A lysine juts from a helix of the toxin RelE from Verrucomicrobiota, offering its charged tip to the backbone of a 66-residue minibinder. Nearby on the target lie an isoleucine, an alanine and two prolines, a largely nonpolar patch.

Target sequence: MRIIKNNRLQELAARHPTCIPAVKQWKRNITRNTFTDLVSLRKLFPHADQVAVKSRKTVTVFNLGNHYRLVTAIHYNRAQAFILRLLTHAEYDKNSWKNEL

Starting binder: SREERVAERFIRAARRGKTAVVTAFLSSGLDARAIVRVLRSAARRDPALRDMRRDFALGYRRSLRA

Co-folded model of the target and the binder:
């Protein structure tokens, strides 16, 4: 699966340097594998979650360790992952990010 | 060596800023354990990498527990 807006991921990770090893492992797992649906995705990412946002679109959220959440848009038919947000766990729990998407 | 070339890339990237260093980390062919090793060597040569080495190594140790 290809990562779209990879430069956004680097910029977001630079603000949170302790998450960089988890980002690198996430990138490796995404780019080395193919996924057909959430069930196949959850075989590699058991905690991946689909969440509805204000635009009525669905985003996929990954755990990056215990402290960070990576919010993406996954297009399974195109094998593409769009980078949307990198949030702390506290920011994610506030749910305000859903209103911006 | 490949690791010496990667260390020099990290040093050059540090001159451009934190985002450039992160880009070099994420685009390297090395796994996280090897990056910790290369960063230790690079930070001895260039003290500007000391904070990034510390933070990356901490993040790596946290990822082993998750």
């Amino acid at each position: 699966m290809r990562i779209i807006k990879n430069n956004r991921l680097q910029e977001l990770a630079a603000r949170h340097p302790t998450c960089i090893p988890a980002v690198k492992q996430w990138k490796r797992n995404i780019t080395r594998n193919t996924f057909t649906d959430l069930v196949s995705l959850r075989k590699l990412f058991p905690h991946a979650d689909q969440v509805a946002v204000k635009s009525r679109k669905t985003v996929t959220v990954f755990n990056l360790g215990n402290h960070y959440r990576l919010v993406t848009a996954i297009h399974y038919n195109r094998a593409q992952a769009f980078i949307l947000r990198l949030l702390t766990h506290a920011e994610y729990d506030k749910n305000s990010w859903k209103n911006e998407l | 060596s490949r690791e010496e070339r990667v260390a020099e890339r990290f040093i050059r990237a540090a001159r451009r800023g934190k985002t450039a260093v992160v880009t070099a980390f994420l685009s390297s062919g090395l796994d996280a354990r090897a990056i910790v090793r290369v960063l230790r060597s690079a930070a001895r040569r260039d003290p500007a990498l000391r904070d990034m080495r510390r933070d990356f190594a901490l993040g790596y140790r946290r990822s082993l527990r998750a």

All structures and binding effects here are computed estimates that experiments would have to confirm. Each round makes two swaps in the parent, the best binder so far, so neither swap can be judged alone. Swapped residues are always the binder's, and the residues they touch are the target's.

## Round 1

Val22 rests against the target's Gln10, Ala14 and Ile20, and Asp55 against Pro17. Would you expect Val22 to Ile with Asp55 to Arg to destabilise the complex?

Prediction: Yes, the complex is likely destabilised. No reliable pose emerges, though both larger side chains may crowd the target. The starting binder remains the parent.

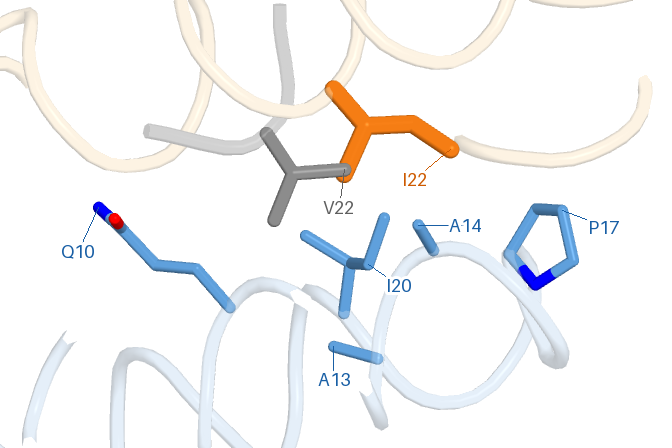
Val22 to Ile, with the old side chain gray, the new one orange, and target residues including Gln10, Ala14 and Ile20 blue. Each close-up shows one of several predicted models, with close polar atoms joined by dashes; some don't hold up in repeat predictions, and the text doesn't count them.

## Round 2

Thr19 lies against Gln10 and Glu11, while Tyr60 grazes Pro21. How would Thr19 to Trp with Tyr60 to Thr change the interaction with the target?

Prediction: It would weaken it greatly. The binder cannot be placed with confidence; perhaps tryptophan needs more room than position 19 offers.

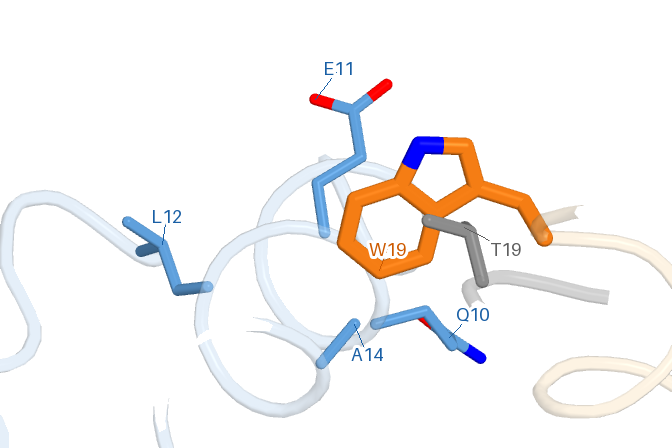
Thr19 to Trp, overlaid on the parent's pose near the target's Gln10 and Glu11.

## Round 3

The backbone of Leu30, in a binder loop, hydrogen-bonds to the target's Lys24, and Phe56 covers Ile20 and Pro21. Can you tell whether Leu30 to Tyr with Phe56 to Met loses or gains affinity relative to the parent?

Prediction: It loses a great deal. The new contacts are uncertain, but flexible methionine may be a poor substitute for a broad, rigid ring.

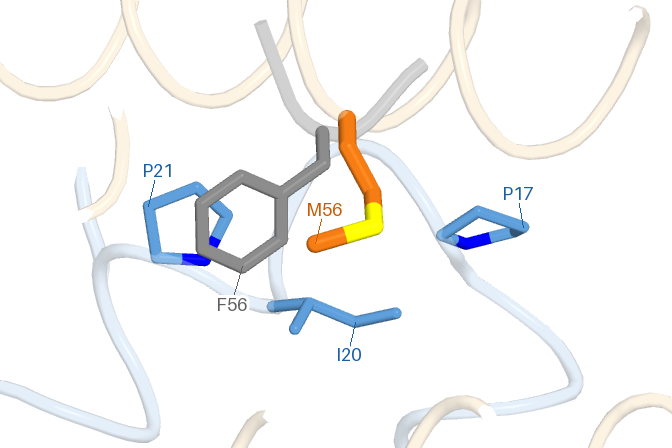
Phe56 to Met beside the target's Pro17, Ile20 and Pro21.

## Round 4

Val22 meets Gln10, Ala14 and Ile20, and Ile35, in the binder's third helix, leans on Lys24. Would you expect Val22 to Ala with Ile35 to Lys to destabilise the complex?

Prediction: Yes, it is likely destabilised severely, with no dependable pose. Alanine may leave a gap, and the new lysine could repel Lys24.

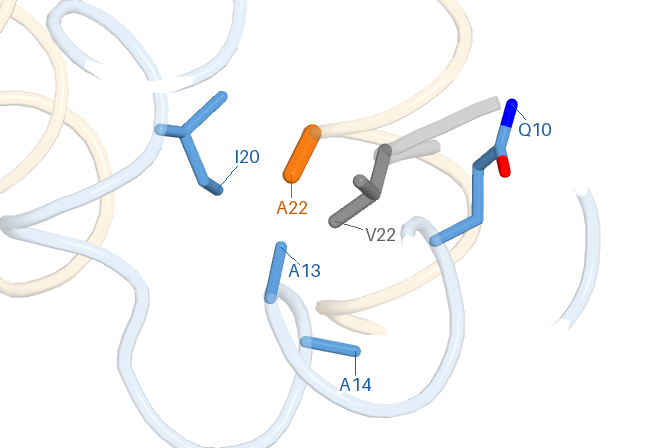
Val22 to Ala, overlaid on the parent's pose near the target's Gln10, Ala14 and Ile20.

## Round 5

Thr19, in the binder's second helix, touches Gln10 and Glu11, while the terminal Ala66 has no steady partner. How would Thr19 to Val with Ala66 to Gln change the interaction?

Prediction: It would strengthen it greatly, and this variant becomes the parent. Val19 keeps both neighbours, and Gln66 reaches Gly65 in a target loop. Valine resembles threonine in shape but has no hydroxyl to strip of water, which may make it easier to bury. The new terminal contact could also contribute.

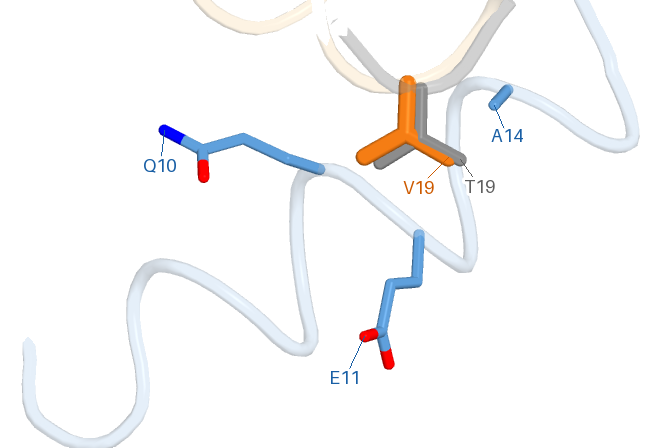
Thr19 to Val beside the target's Gln10, Glu11 and Ala14.

## Round 6

Phe25 touches Ile20 and hydrogen-bonds through its backbone to Lys24, on which Ile35 rests. Does Phe25 to Ile with Ile35 to Thr lose or gain affinity?

Prediction: It gains affinity, and both swaps carry forward. Ile25 leaves Ile20 but keeps the backbone bond, Thr35 only brushes Lys24, and the binder's Ser28 adds a hydrogen bond to that lysine. Smaller neighbours may let Lys24 settle into the binder's loop.

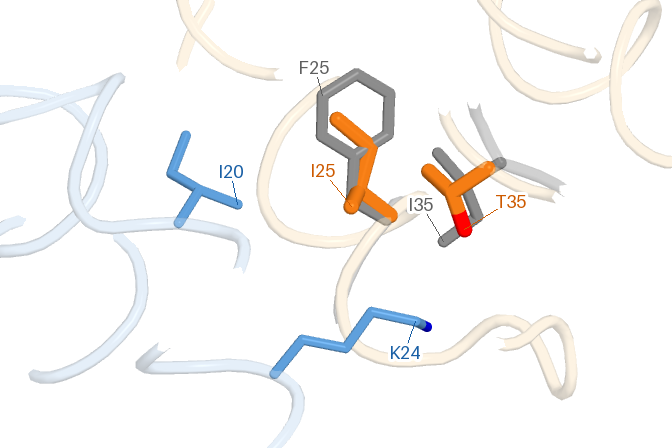
Phe25 to Ile and Ile35 to Thr beside the target's Ile20 and Lys24.

## Round 7

Gly59, in the binder's fourth helix, skims Thr18 and Pro21, and Gln66 touches Gly65. Would you expect Gly59 to Lys with Gln66 to Met to destabilise the complex?

Prediction: Yes, it is likely much less stable, so the parent stays. The pose is unresolved, but lysine may not fit where glycine, with no side chain, approaches the target.

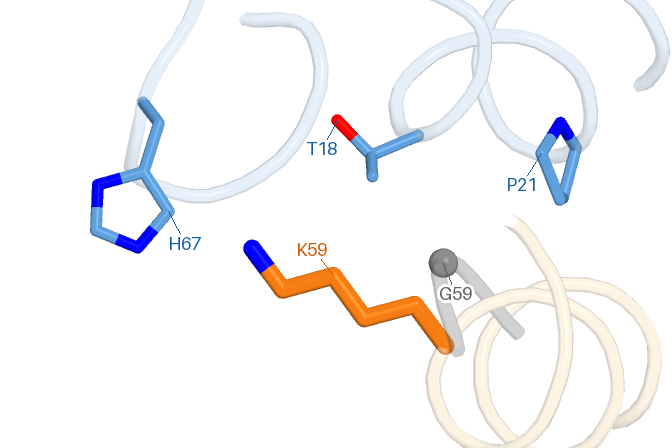
Gly59 to Lys near the target's Thr18, Pro21 and His67.

## Round 8

Val19 sits against Gln10 and Glu11, and Phe56 against Ile20 and Pro21. How would Val19 to Lys with Phe56 to Val change the interaction?

Prediction: It would weaken it sharply. No trustworthy arrangement is found; plausibly, both swaps give up nonpolar packing.

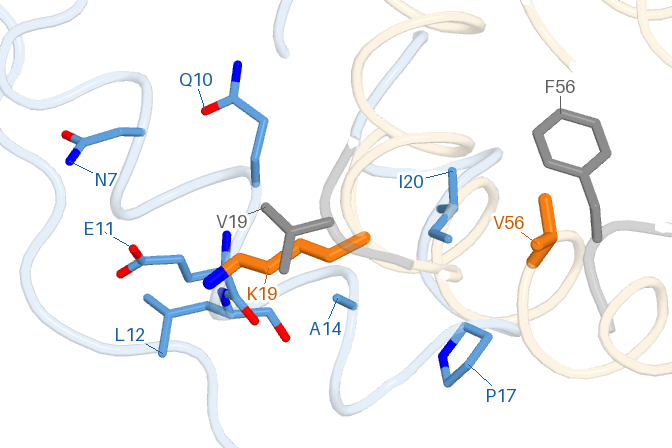
Val19 to Lys and Phe56 to Val, overlaid on the parent's pose near the target's Gln10, Glu11, Pro17 and Ile20.

## Round 9

Lys18 lies on the target's Ala14 and hydrogen-bonds to its backbone, while Thr23 touches Gln10. Can you tell whether Lys18 to Arg with Thr23 to Ala loses or gains affinity?

Prediction: It loses heavily. Arg18 keeps the hydrogen bond without the packing, and Ala23 still meets Gln10. Elsewhere in the binder, Val22 and Met52 lose Ile20 as Tyr60 gains it, and Phe56 trades Pro21 for Pro17. These mild-looking swaps seem to shift the fit across the nonpolar patch.

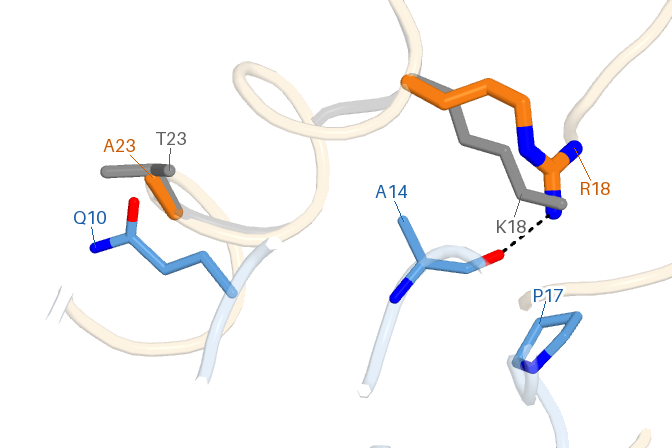
Lys18 to Arg and Thr23 to Ala beside the target's Gln10, Ala14 and Pro17.

## Round 10

Phe56 spans Ile20 and Pro21, and Gln66 meets Gly65. Would you expect Phe56 to Arg with Gln66 to Phe to destabilise the complex?

Prediction: Yes, it is likely destabilised greatly. The geometry is uncertain, but arginine's charge probably suits those hydrocarbon side chains poorly.

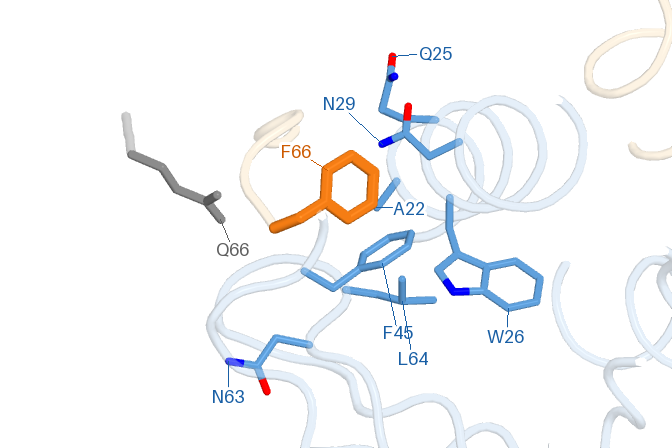
Gln66 to Phe, overlaid on the parent's pose near target residues including Gln25, Trp26 and Phe45.

## Round 11

Asp55 touches Pro17, and Gly59 just reaches Thr18 and Pro21. How would Asp55 to Arg with Gly59 to Ala change the interaction?

Prediction: It would weaken it greatly, leaving no clear pose. The binder's fourth helix may lie too close to the target to accept added bulk here.

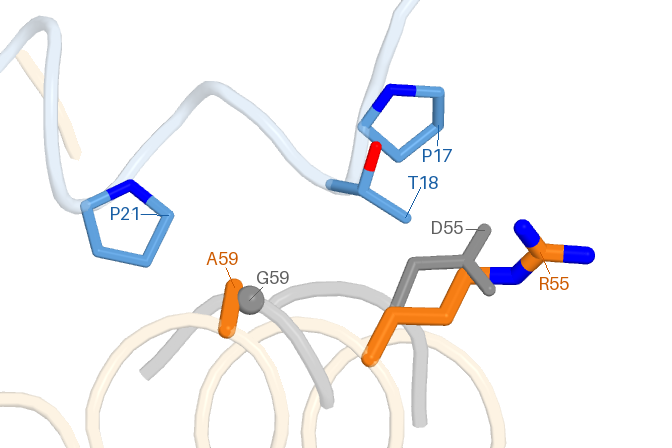
Asp55 to Arg and Gly59 to Ala beside the target's Pro17, Thr18 and Pro21.

## Round 12

Asp55 rests on Pro17, and its neighbour Phe56 on Ile20 and Pro21. Does Asp55 to Leu with Phe56 to Ile lose or gain affinity?

Prediction: It loses a great deal. Both positions keep their partners, and Leu55 adds Thr18. However, the binder's Met52 moves from Ile20 to Pro17, and its Lys18 lets go of Ala14. Local packing may survive at the expense of the wider fit.

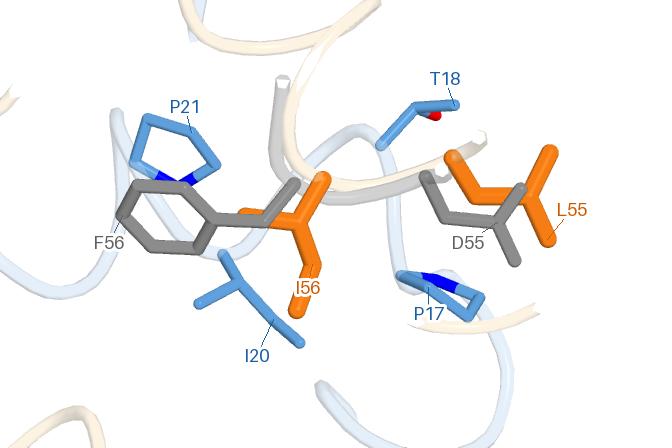
Asp55 to Leu and Phe56 to Ile beside the target's Pro17, Thr18, Ile20 and Pro21.

## Round 13

Val19 contacts Gln10 and Glu11, and the backbone of Ile25 bonds to Lys24. Would you expect Val19 to Lys with Ile25 to Tyr to destabilise the complex?

Prediction: Yes, it is likely far less stable. Lys19 forms a salt bridge with Glu11, and Tyr25 keeps the backbone bond while touching Ile20, Pro21 and Lys24. Yet binder positions 19, 22 and 23 all lose Gln10, and Met52 loses Ile20. The new contacts apparently cannot repay that lost packing.

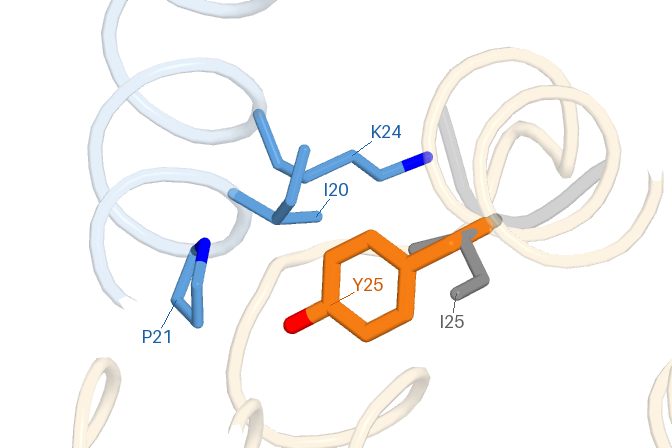
Ile25 to Tyr beside the target's Ile20, Pro21 and Lys24.

## Round 14

Lys18 touches and hydrogen-bonds to Ala14, while Ser28 bonds to Lys24 through both backbone and side chain. How would Lys18 to Trp with Ser28 to Leu change the interaction?

Prediction: It would weaken it severely. The contacts cannot be read reliably, but leucine lacks the hydroxyl that served Lys24, and tryptophan may be too bulky.

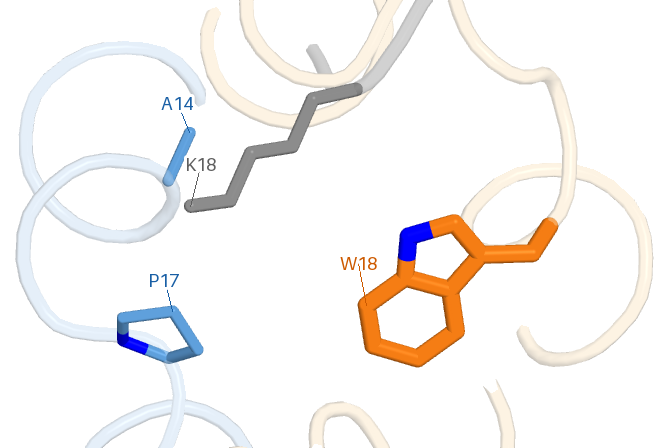
Lys18 to Trp, overlaid on the parent's pose near the target's Ala14 and Pro17.

## Round 15

In the parent, Lys18 still rests on Ala14 and bonds to its backbone, and Thr23 meets Gln10. Can you tell whether Lys18 to Ile with Thr23 to Gly loses or gains affinity?

Prediction: It gains affinity and becomes the parent. Ile18 lies against Ala14 without the hydrogen bond, Gly23 hardly reaches Gln10, and the binder's Leu26 gains contact with Leu9. Nonpolar contact with Ala14 may matter more than the bond, and glycine may let the helices sit closer.

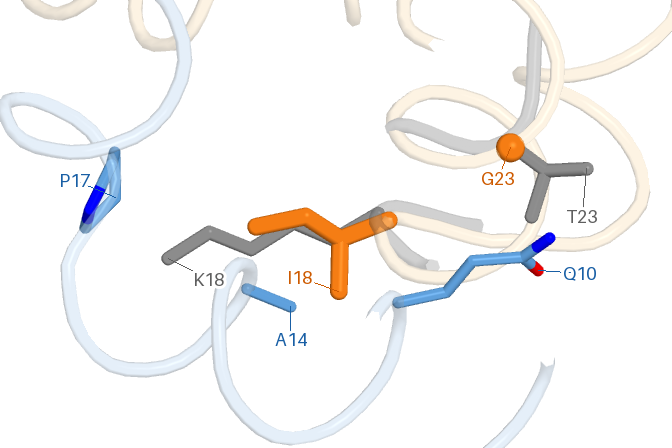
Lys18 to Ile and Thr23 to Gly beside the target's Gln10, Ala14 and Pro17.

## Round 16

Gly23 grazes Gln10, and Gln66 rests on Gly65. Would you expect Gly23 to Asn with Gln66 to Gly to destabilise the complex?

Prediction: Yes, it is likely destabilised greatly, and the pose is in doubt. Asparagine may crowd Gln10, while the terminal glycine has no side chain to offer Gly65.

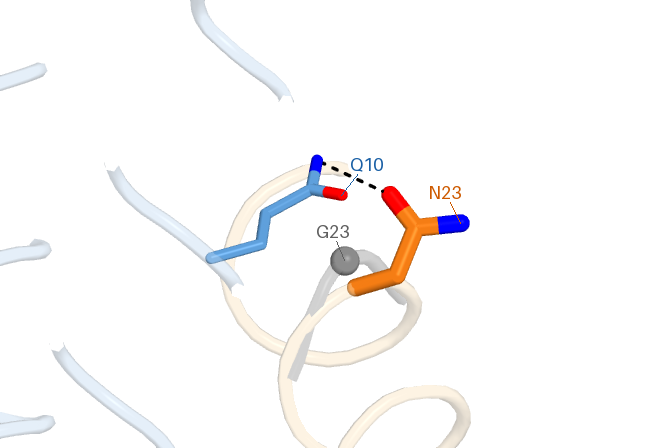
Gly23 to Asn beside the target's Gln10.

## Round 17

Thr35 lightly touches Lys24, and Asp55 sits on Pro17. How would Thr35 to Trp with Asp55 to Trp change the interaction?

Prediction: It would weaken it sharply, so the parent stays. No convincing pose appears, possibly because the large rings hold the surfaces apart.

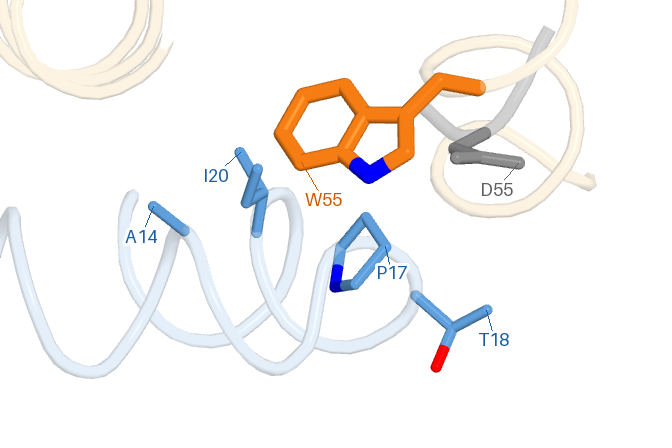
Asp55 to Trp near the target's Ala14, Pro17, Thr18 and Ile20.

## What this target wants

The best design is the round 15 variant, predicted to bind far better than the start, with a confidently modelled interface. It carries Lys18 to Ile, Thr19 to Val, Thr23 to Gly, Phe25 to Ile, Ile35 to Thr and Ala66 to Gln.

Final binder: SREERVAERFIRAARRGIVAVVGAILSSGLDARATVRVLRSAARRDPALRDMRRDFALGYRRSLRQ

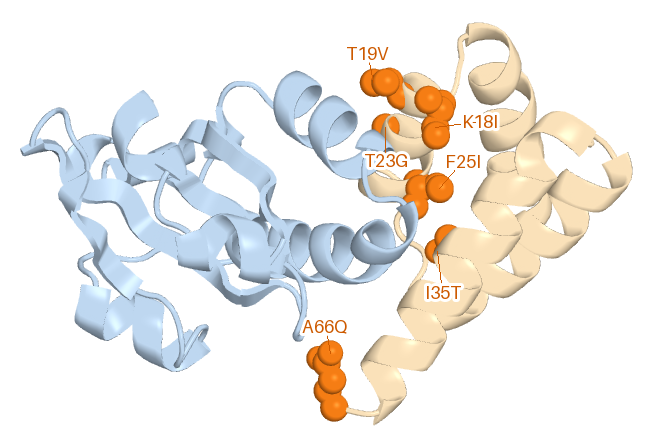
The final complex, with the target pale blue, the binder pale orange and side chains that differ from the start as orange spheres.

Because the swaps come in pairs, each preference is an inference. Along the binder's second helix, the predictions favor compact nonpolar side chains: Ile18, Val19 and Val22 against the target's Gln10, Glu11, Ala14 and Ile20, with Gly23 leaving room and Leu26 reaching Leu9. Around the target's Lys24, they favor backbone hydrogen bonds from binder positions 25, 28 and 30, a serine hydroxyl at 28 and a small neighbour at 35.

On the fourth helix, they favor aromatic Phe56 over the target's Ile20 and Pro21, Met52 against Ile20, and little bulk at 55 and 59, followed by glutamine at the chain's end. They disfavor tryptophan at the interface positions tried, positive charge at 19, 35, 55, 56 or 59, and new contacts made at the cost of packing on the target's Gln10, Ala14 and Ile20.